# Shaping a minibinder's interface with a Pseudomonas carrier domain

The starting design was an 83-residue minibinder that lay against a carrier domain-containing protein from Pseudomonas, using its second and third helices and the loop after them. Every structure and binding effect described here was predicted by computation, not measured.

Target sequence: MSNTDRLIKVFSTTVGRELNREELTGGNLISSLGLNSIDALQLLIQVETEFGFNIEDEELSIDLVDSLERLETFVAGKQPVRTA

Starting design: PIEELVDRVIAAGRRLGVDTSAYSRDFIRSFVSLLLGPPGEATPELIRRRVRAYRKLNRGYIDDRLISAAEEVLLEYVAEQNN

Predicted complex (target, then binder):
Amino acid sequence: MSNTDRLIKVFSTTVGRELNREELTGGNLISSLGLNSIDALQLLIQVETEFGFNIEDEELSIDLVDSLERLETFVAGKQPVRTA
Amino acid sequence: PIEELVDRVIAAGRRLGVDTSAYSRDFIRSFVSLLLGPPGEATPELIRRRVRAYRKLNRGYIDDRLISAAEEVLLEYVAEQNN
């Protein structure tokens, strides 16, 4: 599965229904999906579990979970270094 | 044990001056459950880490004193499990 597909799964699990990519396009996902700050923390924990890394305190912000694109970039940057 | 922990968090929040009636019991239960995590896996370090993370995400959604009350109760609970 692509990182994008895995992140859509994480969002779907948090919201409690299957989401498609179009629902996750753009910013302000926490507001547009009707999530609260508890859901935001749960989402970040599920990202950590799904991808096998820890998000550092300096990296935590609501802005990170408010954009699928930002999360995609973040997850890609956390993966092991690959040959260029 | 979750319902007892919720009662303890409400009581602790009130001692700190929080109007706990502003929060539904279901909301407080969800908050406590998230901080505690899976049964038997909670440690003081995990609880403190989740509280720190939550404070960064909260942006005034929950009164900081209620967050402190939850941390206090959960740290006490974990200590109780180690006797």

On binder helix 2, F27, F31 and L34 gathered around target I38. On helix 3, Y54 covered target S37, I38 and L41, while L57 sat among target A40, L41, L44, S61 and I62. Around this largely hydrophobic centre, binder R49, R52 and R59 formed salt bridges with target E48, D57 and D63, respectively. In the binder's loop, Y61 rested on target N36 and S37.

## 1. L35Y

L35Y put an aromatic ring on binder helix 2, where the leucine had only grazed target L41. The design ranked lower than the start and gave no reliable bound structure. Tyrosine may have been too bulky here, though there were no contacts to confirm that.

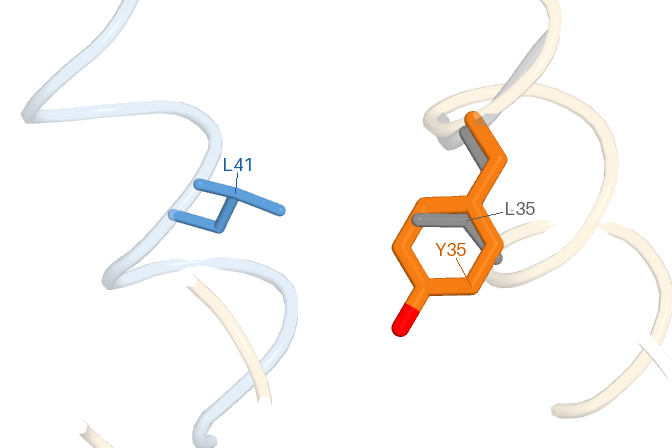
L35Y overlaid on the earlier pose near target L41, with the old side chain gray, the new one orange and target residues blue. The close-ups each come from a single predicted structure, whose polar contacts are dashed; the text goes by what most predictions agree on, which may be fewer bonds.

## 2. K56R

Binder K56 lay against target D57 and L60 and hydrogen-bonded to the D57 backbone. With K56R, predicted binding was essentially unchanged, so the lysine stayed. Arginine kept those contacts and added a hydrogen bond to the backbone of target L60. Either long, positive side chain apparently served.

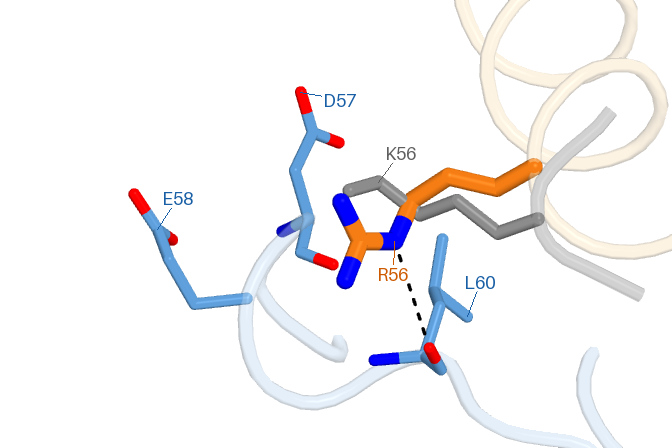
K56R with target D57, E58 and L60.

## 3. L34V

L34V shortened a helix 2 side chain that touched target I38, L41 and Q42. Predicted binding was stronger, and this became the best design so far. Valine reached the same residues, while binder R59 eased away from target I62. The contacts alone did not explain the gain, but a compact hydrophobic group may have fitted more comfortably against the target helix.

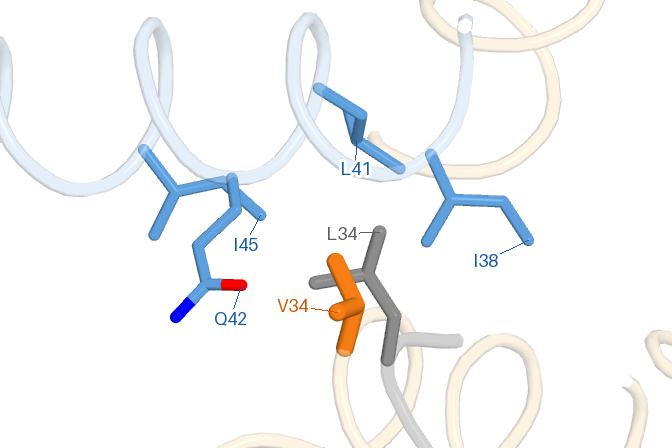
L34V facing target I38, L41, Q42 and I45.

## 4. R49M+R52Y

With V34 in place, R49M+R52Y replaced the arginines that paired with target E48 and D57. This design ranked far lower, and its placement on the target was uncertain. Neither methionine nor tyrosine can form a salt bridge, so lost charge pairing was the likely cause, although the cost could not be assigned to either edit.

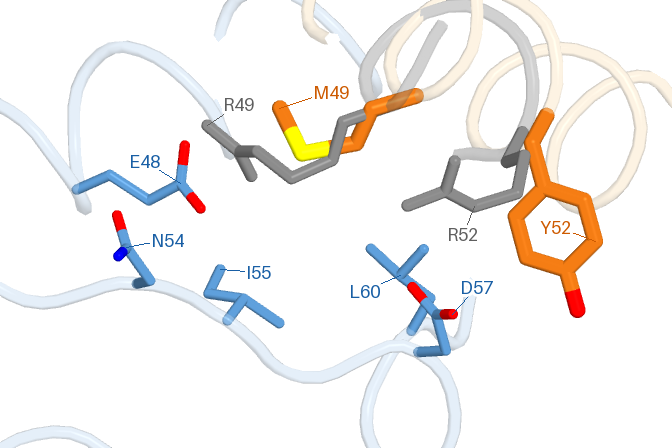
R49M+R52Y near target E48, I55, D57 and L60.

## 5. R50E

Binder R50 leaned on target I45, and R50E reversed its charge. Predicted binding became much weaker, with no dependable model of the complex. A plausible reason is that the new carboxylate was repelled by nearby target E48 and made a poor neighbour for the hydrophobic I45.

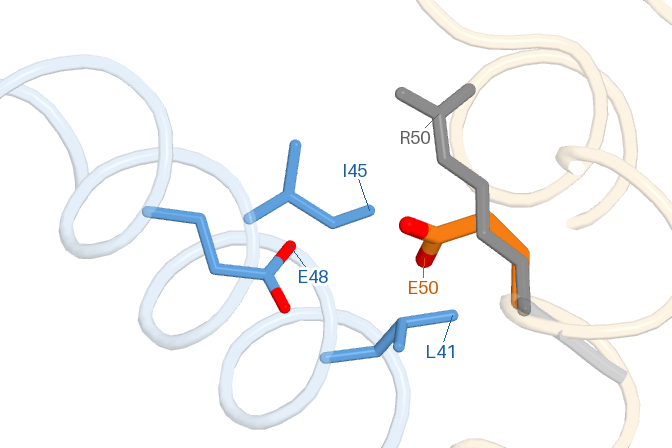
R50E overlaid on the earlier pose, with target L41, I45 and E48.

## 6. R50N

R50N exchanged the same arginine, resting on target I45, for a short neutral amide. The design ranked about level with the best design so far and was set aside. Asparagine only brushed target L41 and I45. Binder L57 gained contact with target S61, and binder K56 lost its hydrogen bond to the target D57 backbone. The arginine thus seemed dispensable, suggesting that glutamate's problem had been its negative charge.

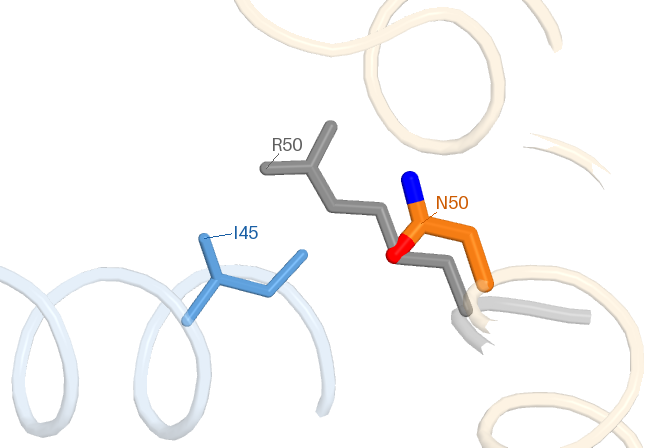
R50N beside target I45.

## 7. F31L

The ring of binder F31 sat on target I38, and F31L made that side chain aliphatic. The ranking hardly moved, and phenylalanine was retained. Leucine still met target I38, which gained contact with binder S30 and lost it with binder I62. Hydrophobic cover probably mattered more here than aromaticity.

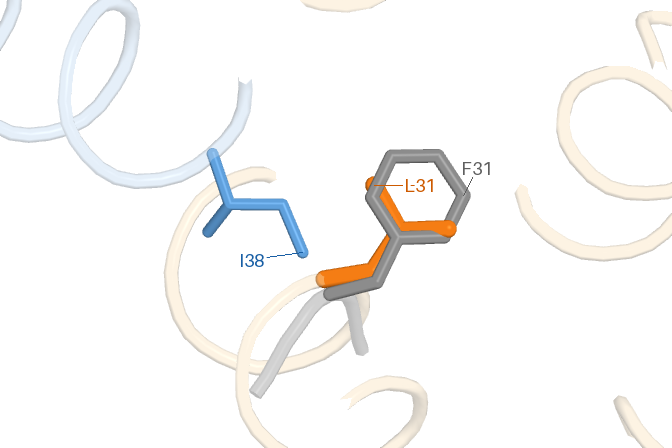
F31L against target I38.

## 8. Y54F

Y54F removed the hydroxyl from a binder tyrosine that hydrogen-bonded to target S37 and covered S37, I38 and L41. Predicted binding stayed about the same, and the edit was not kept. The ring held its packing without the hydrogen bond, and binder S30 came against target I38. The hydroxyl's bond appeared to contribute little.

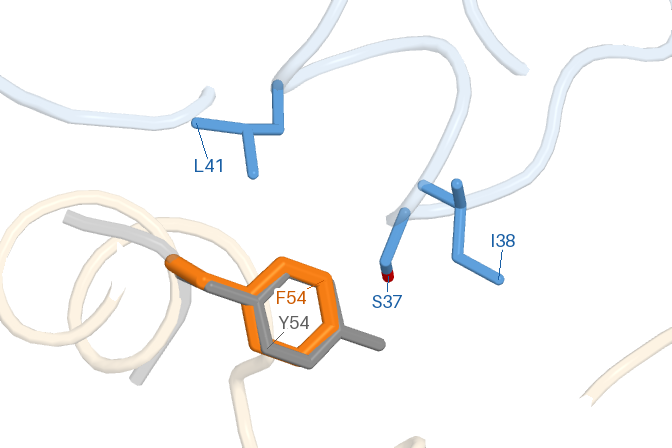
Y54F with target S37, I38 and L41.

## 9. L57R+R59K

In the best design so far, binder L57 nestled against target A40, L41 and I62, while binder R59 just skimmed that I62. After L57R+R59K, predicted binding was far weaker, and no convincing bound arrangement emerged. Forcing a charged arginine into a hydrophobic patch seemed the likelier cause than the conservative loop edit, but the two were not separated.

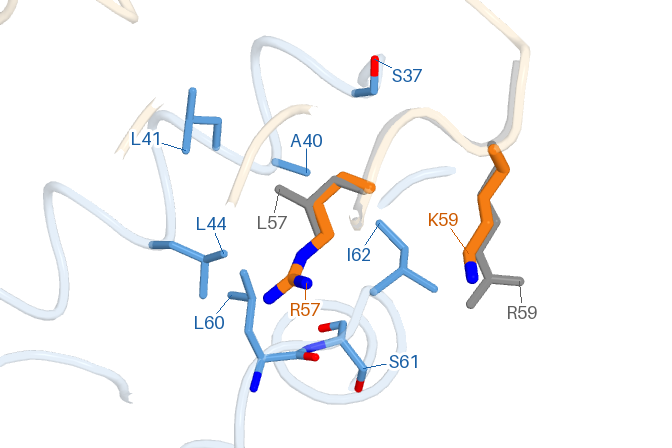
L57R+R59K overlaid on the earlier pose, with target A40, L41, L44 and I62 among the residues drawn.

## 10. Y54M+L57H

Y54M+L57H changed both the tyrosine over target S37, I38 and L41 and the leucine against target A40, L41 and I62. The pair ranked much lower and could not be placed reliably on the target. Histidine's polar ring may have suited the leucine's site poorly, though methionine could have shared the blame.

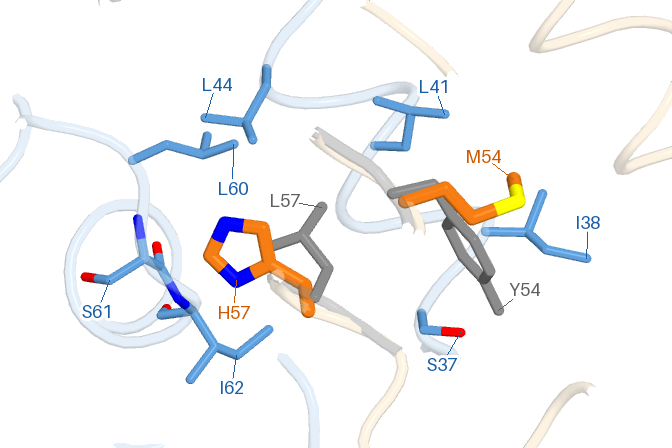
Y54M+L57H overlaid on the earlier pose near target S37, I38, L41 and I62.

## 11. Y61E

In the binder's loop, Y61E put an acid in place of the ring lying on target N36 and S37. The design ranked higher and became the best design so far, carrying L34V+Y61E. Glutamate preserved that packing and hydrogen-bonded to both the side chain and backbone of target S37. That serine begins a helix, where backbone NH groups lack their usual partners, so the carboxylate probably acted as a cap.

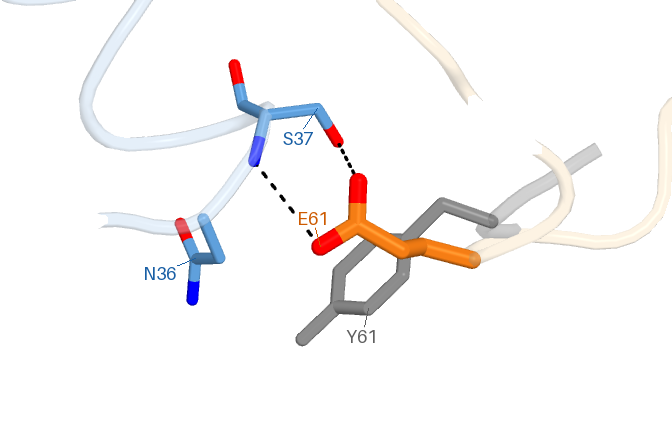
Y61E at target N36 and S37.

## 12. R52T+L57E

R52T+L57E altered the arginine paired with target D57 and the leucine touching target A40, L41 and I62. Predicted binding weakened sharply. Binder T52 made no lasting contact, and binder E57 kept only target I62. Elsewhere, binder R49 paired with target D57, contacts around target L60 rearranged, and binder E61 lost its packing on target S37. Either the missing arginine or the lost hydrophobic contact could have been responsible.

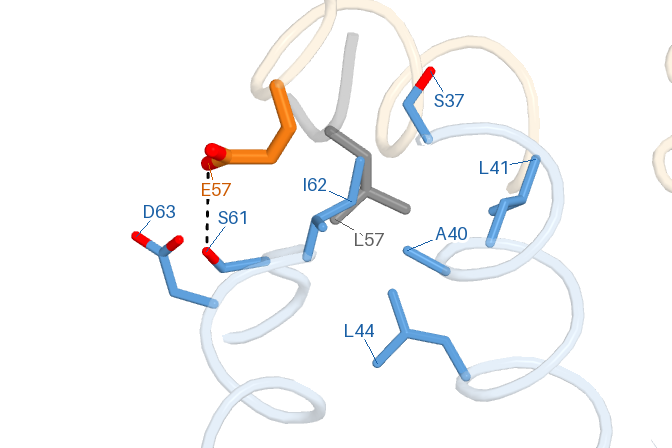
The L57E edit of this pair, near target S37, A40, L41, L44 and I62.

## 13. L57E

L57E alone replaced the leucine on target A40, L41 and I62, leaving binder R52 intact. It ranked far below the best design so far. Glutamate again touched only target I62, and binder E61 again lost its packing on target S37. This edit was therefore enough for a large loss, probably because a carboxylate gives up water at a hydrophobic surface and gets little in return.

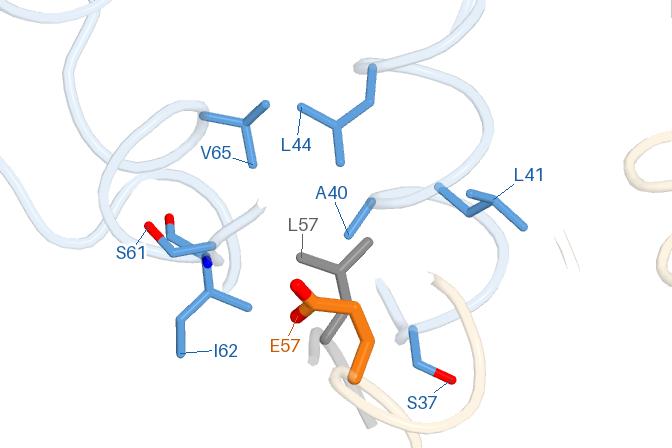
L57E alone, with target S37, A40, L41, L44 and I62.

## 14. E61D

E61D shortened the binder glutamate that lay on target N36 and S37 and hydrogen-bonded to the serine. There was no clear change in predicted binding, so E61 stayed. Aspartate lost the packing but still bonded to the side chain and backbone of target S37, which suggested that the carboxylate was the useful part.

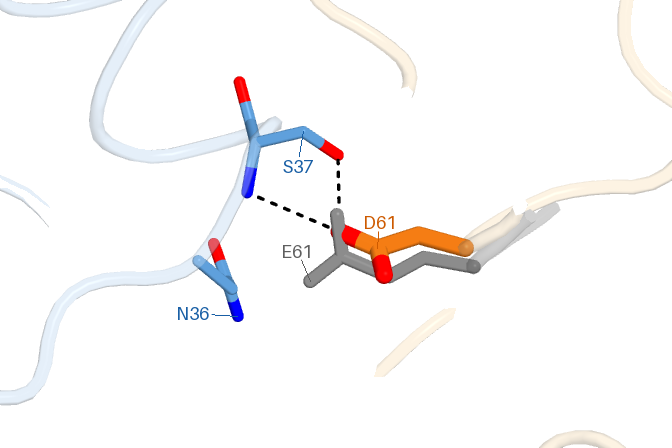
E61D at target N36 and S37.

## 15. A53R

Binder A53, on helix 3, made only glancing contact with target L41 and L60. A53R gave it a long, charged side chain, and predicted binding was weaker. The arginine formed salt bridges with target E48 and D57, hydrogen-bonded to the target I55 backbone and lay on target L60. However, binder R49 lost its bridge to E48. The newcomer may have competed for acids that already had partners, crowding positive charges together.

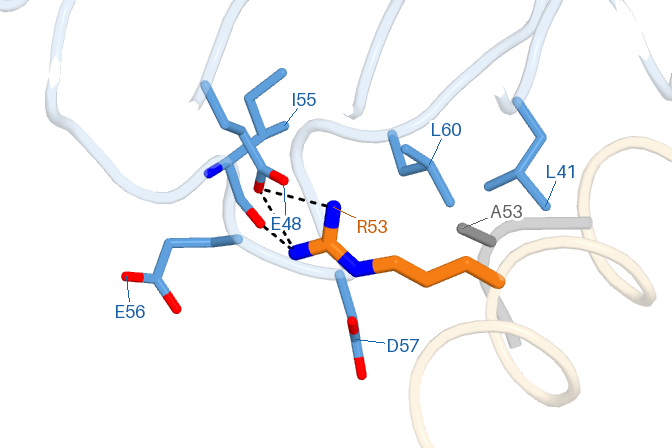
A53R among target L41, E48, I55, D57 and L60.

## 16. A53L

A53L put a larger hydrophobic group at the same position, on the fringe of target L41 and L60. The design ranked about the same, and alanine remained. The new leucine settled on both residues and binder L57 reached target L60, but binder K56 lost its hydrogen bond to the target D57 backbone. The gains and the loss may have cancelled.

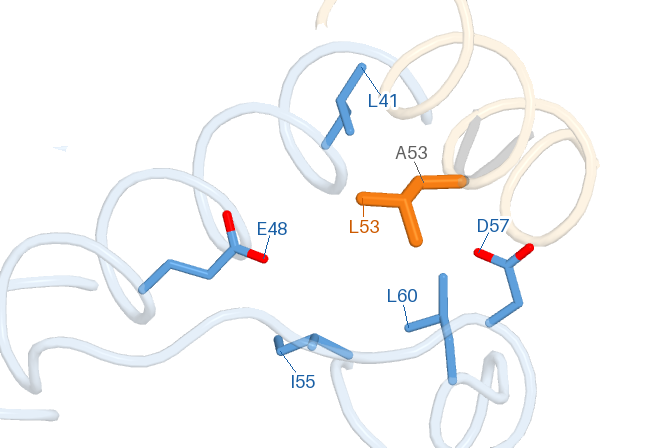
A53L with target L41, E48, I55, D57 and L60.

## 17. R50N+Y54Q

R50N+Y54Q placed amides where arginine had touched target I45 and where tyrosine had bonded to target S37 and covered S37, I38 and L41. Predicted binding was much stronger, making this the best design so far, with V34 and E61 carried along.

Binder N50 only grazed target L41 and I45, while Q54 lay on target L41 and hydrogen-bonded to the target S37 backbone. The backbone of binder L57 now bonded to S37 as well. Binder L57 and R59 gained packing on target S61 and I62, respectively, and binder I62 left target I38.

A slimmer, polar residue at 54 may have let helix 3 settle against the start of the target helix. R50N had been neutral alone, which pointed toward Y54Q, but that was before Y61E, and glutamine was never tried by itself. The gain therefore belonged to the pair.

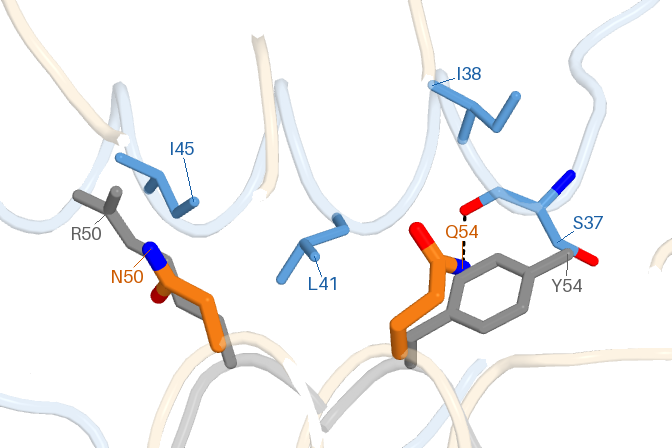
R50N+Y54Q facing target S37, I38, L41 and I45.

## 18. V34E

V34E introduced a charge where the binder's valine met target I38, L41 and Q42. The design ranked far lower, so valine stayed. Glutamate touched the same residues and hydrogen-bonded to the target Q42 backbone. Binder A53 and Q54 also gained contacts, but the binder L57 backbone lost its bond to target S37. The cost of partly burying a charge beside hydrophobic side chains probably outweighed the additions.

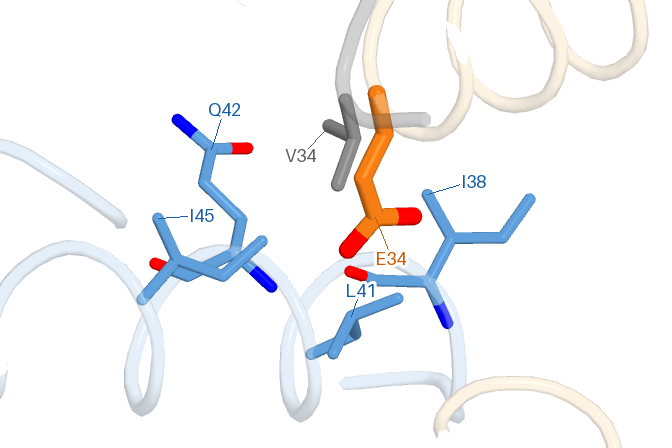
V34E facing target I38, L41, Q42 and I45.

## The overall best design

Design 17, carrying L34V+R50N+Y54Q+Y61E, finished on top. It ranked far higher than the start, and its interface was predicted with confidence.

Final sequence: PIEELVDRVIAAGRRLGVDTSAYSRDFIRSFVSVLLGPPGEATPELIRRNVRAQRKLNRGEIDDRLISAAEEVLLEYVAEQNN

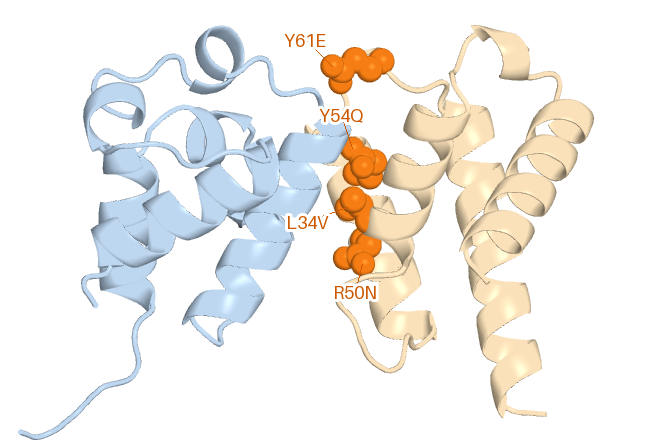
The whole final complex, with the target pale blue, the binder pale orange and the side chains that differ from the start as orange spheres.

## What this target wants from a binder

The predictions favored hydrophobic cover for the target surface around I38, A40, L41 and I62. At binder position 57 that meant leucine, since every design with a polar or charged replacement ranked far lower. At binder 34, compact valine did best. Binder F27 and F31 covered target I38, with leucine an acceptable substitute at 31.

At the start of the target helix, around S37, the predictions favored polar groups that could reach the backbone. Glutamate or aspartate served at binder 61, and glutamine served at 54 when accompanied by asparagine at 50. Along the target's acidic edge, they favored keeping binder R49 and R52 opposite target E48 and D57, with lysine or arginine at binder 56.

The binder edits to avoid, by these predictions, were glutamate at 34, 50 or 57, tyrosine at 35, an extra arginine at 53, and the joint loss of R49 and R52. Added contacts did not guarantee stronger predicted binding, particularly when they came with a charge on a hydrophobic surface or displaced an existing salt bridge.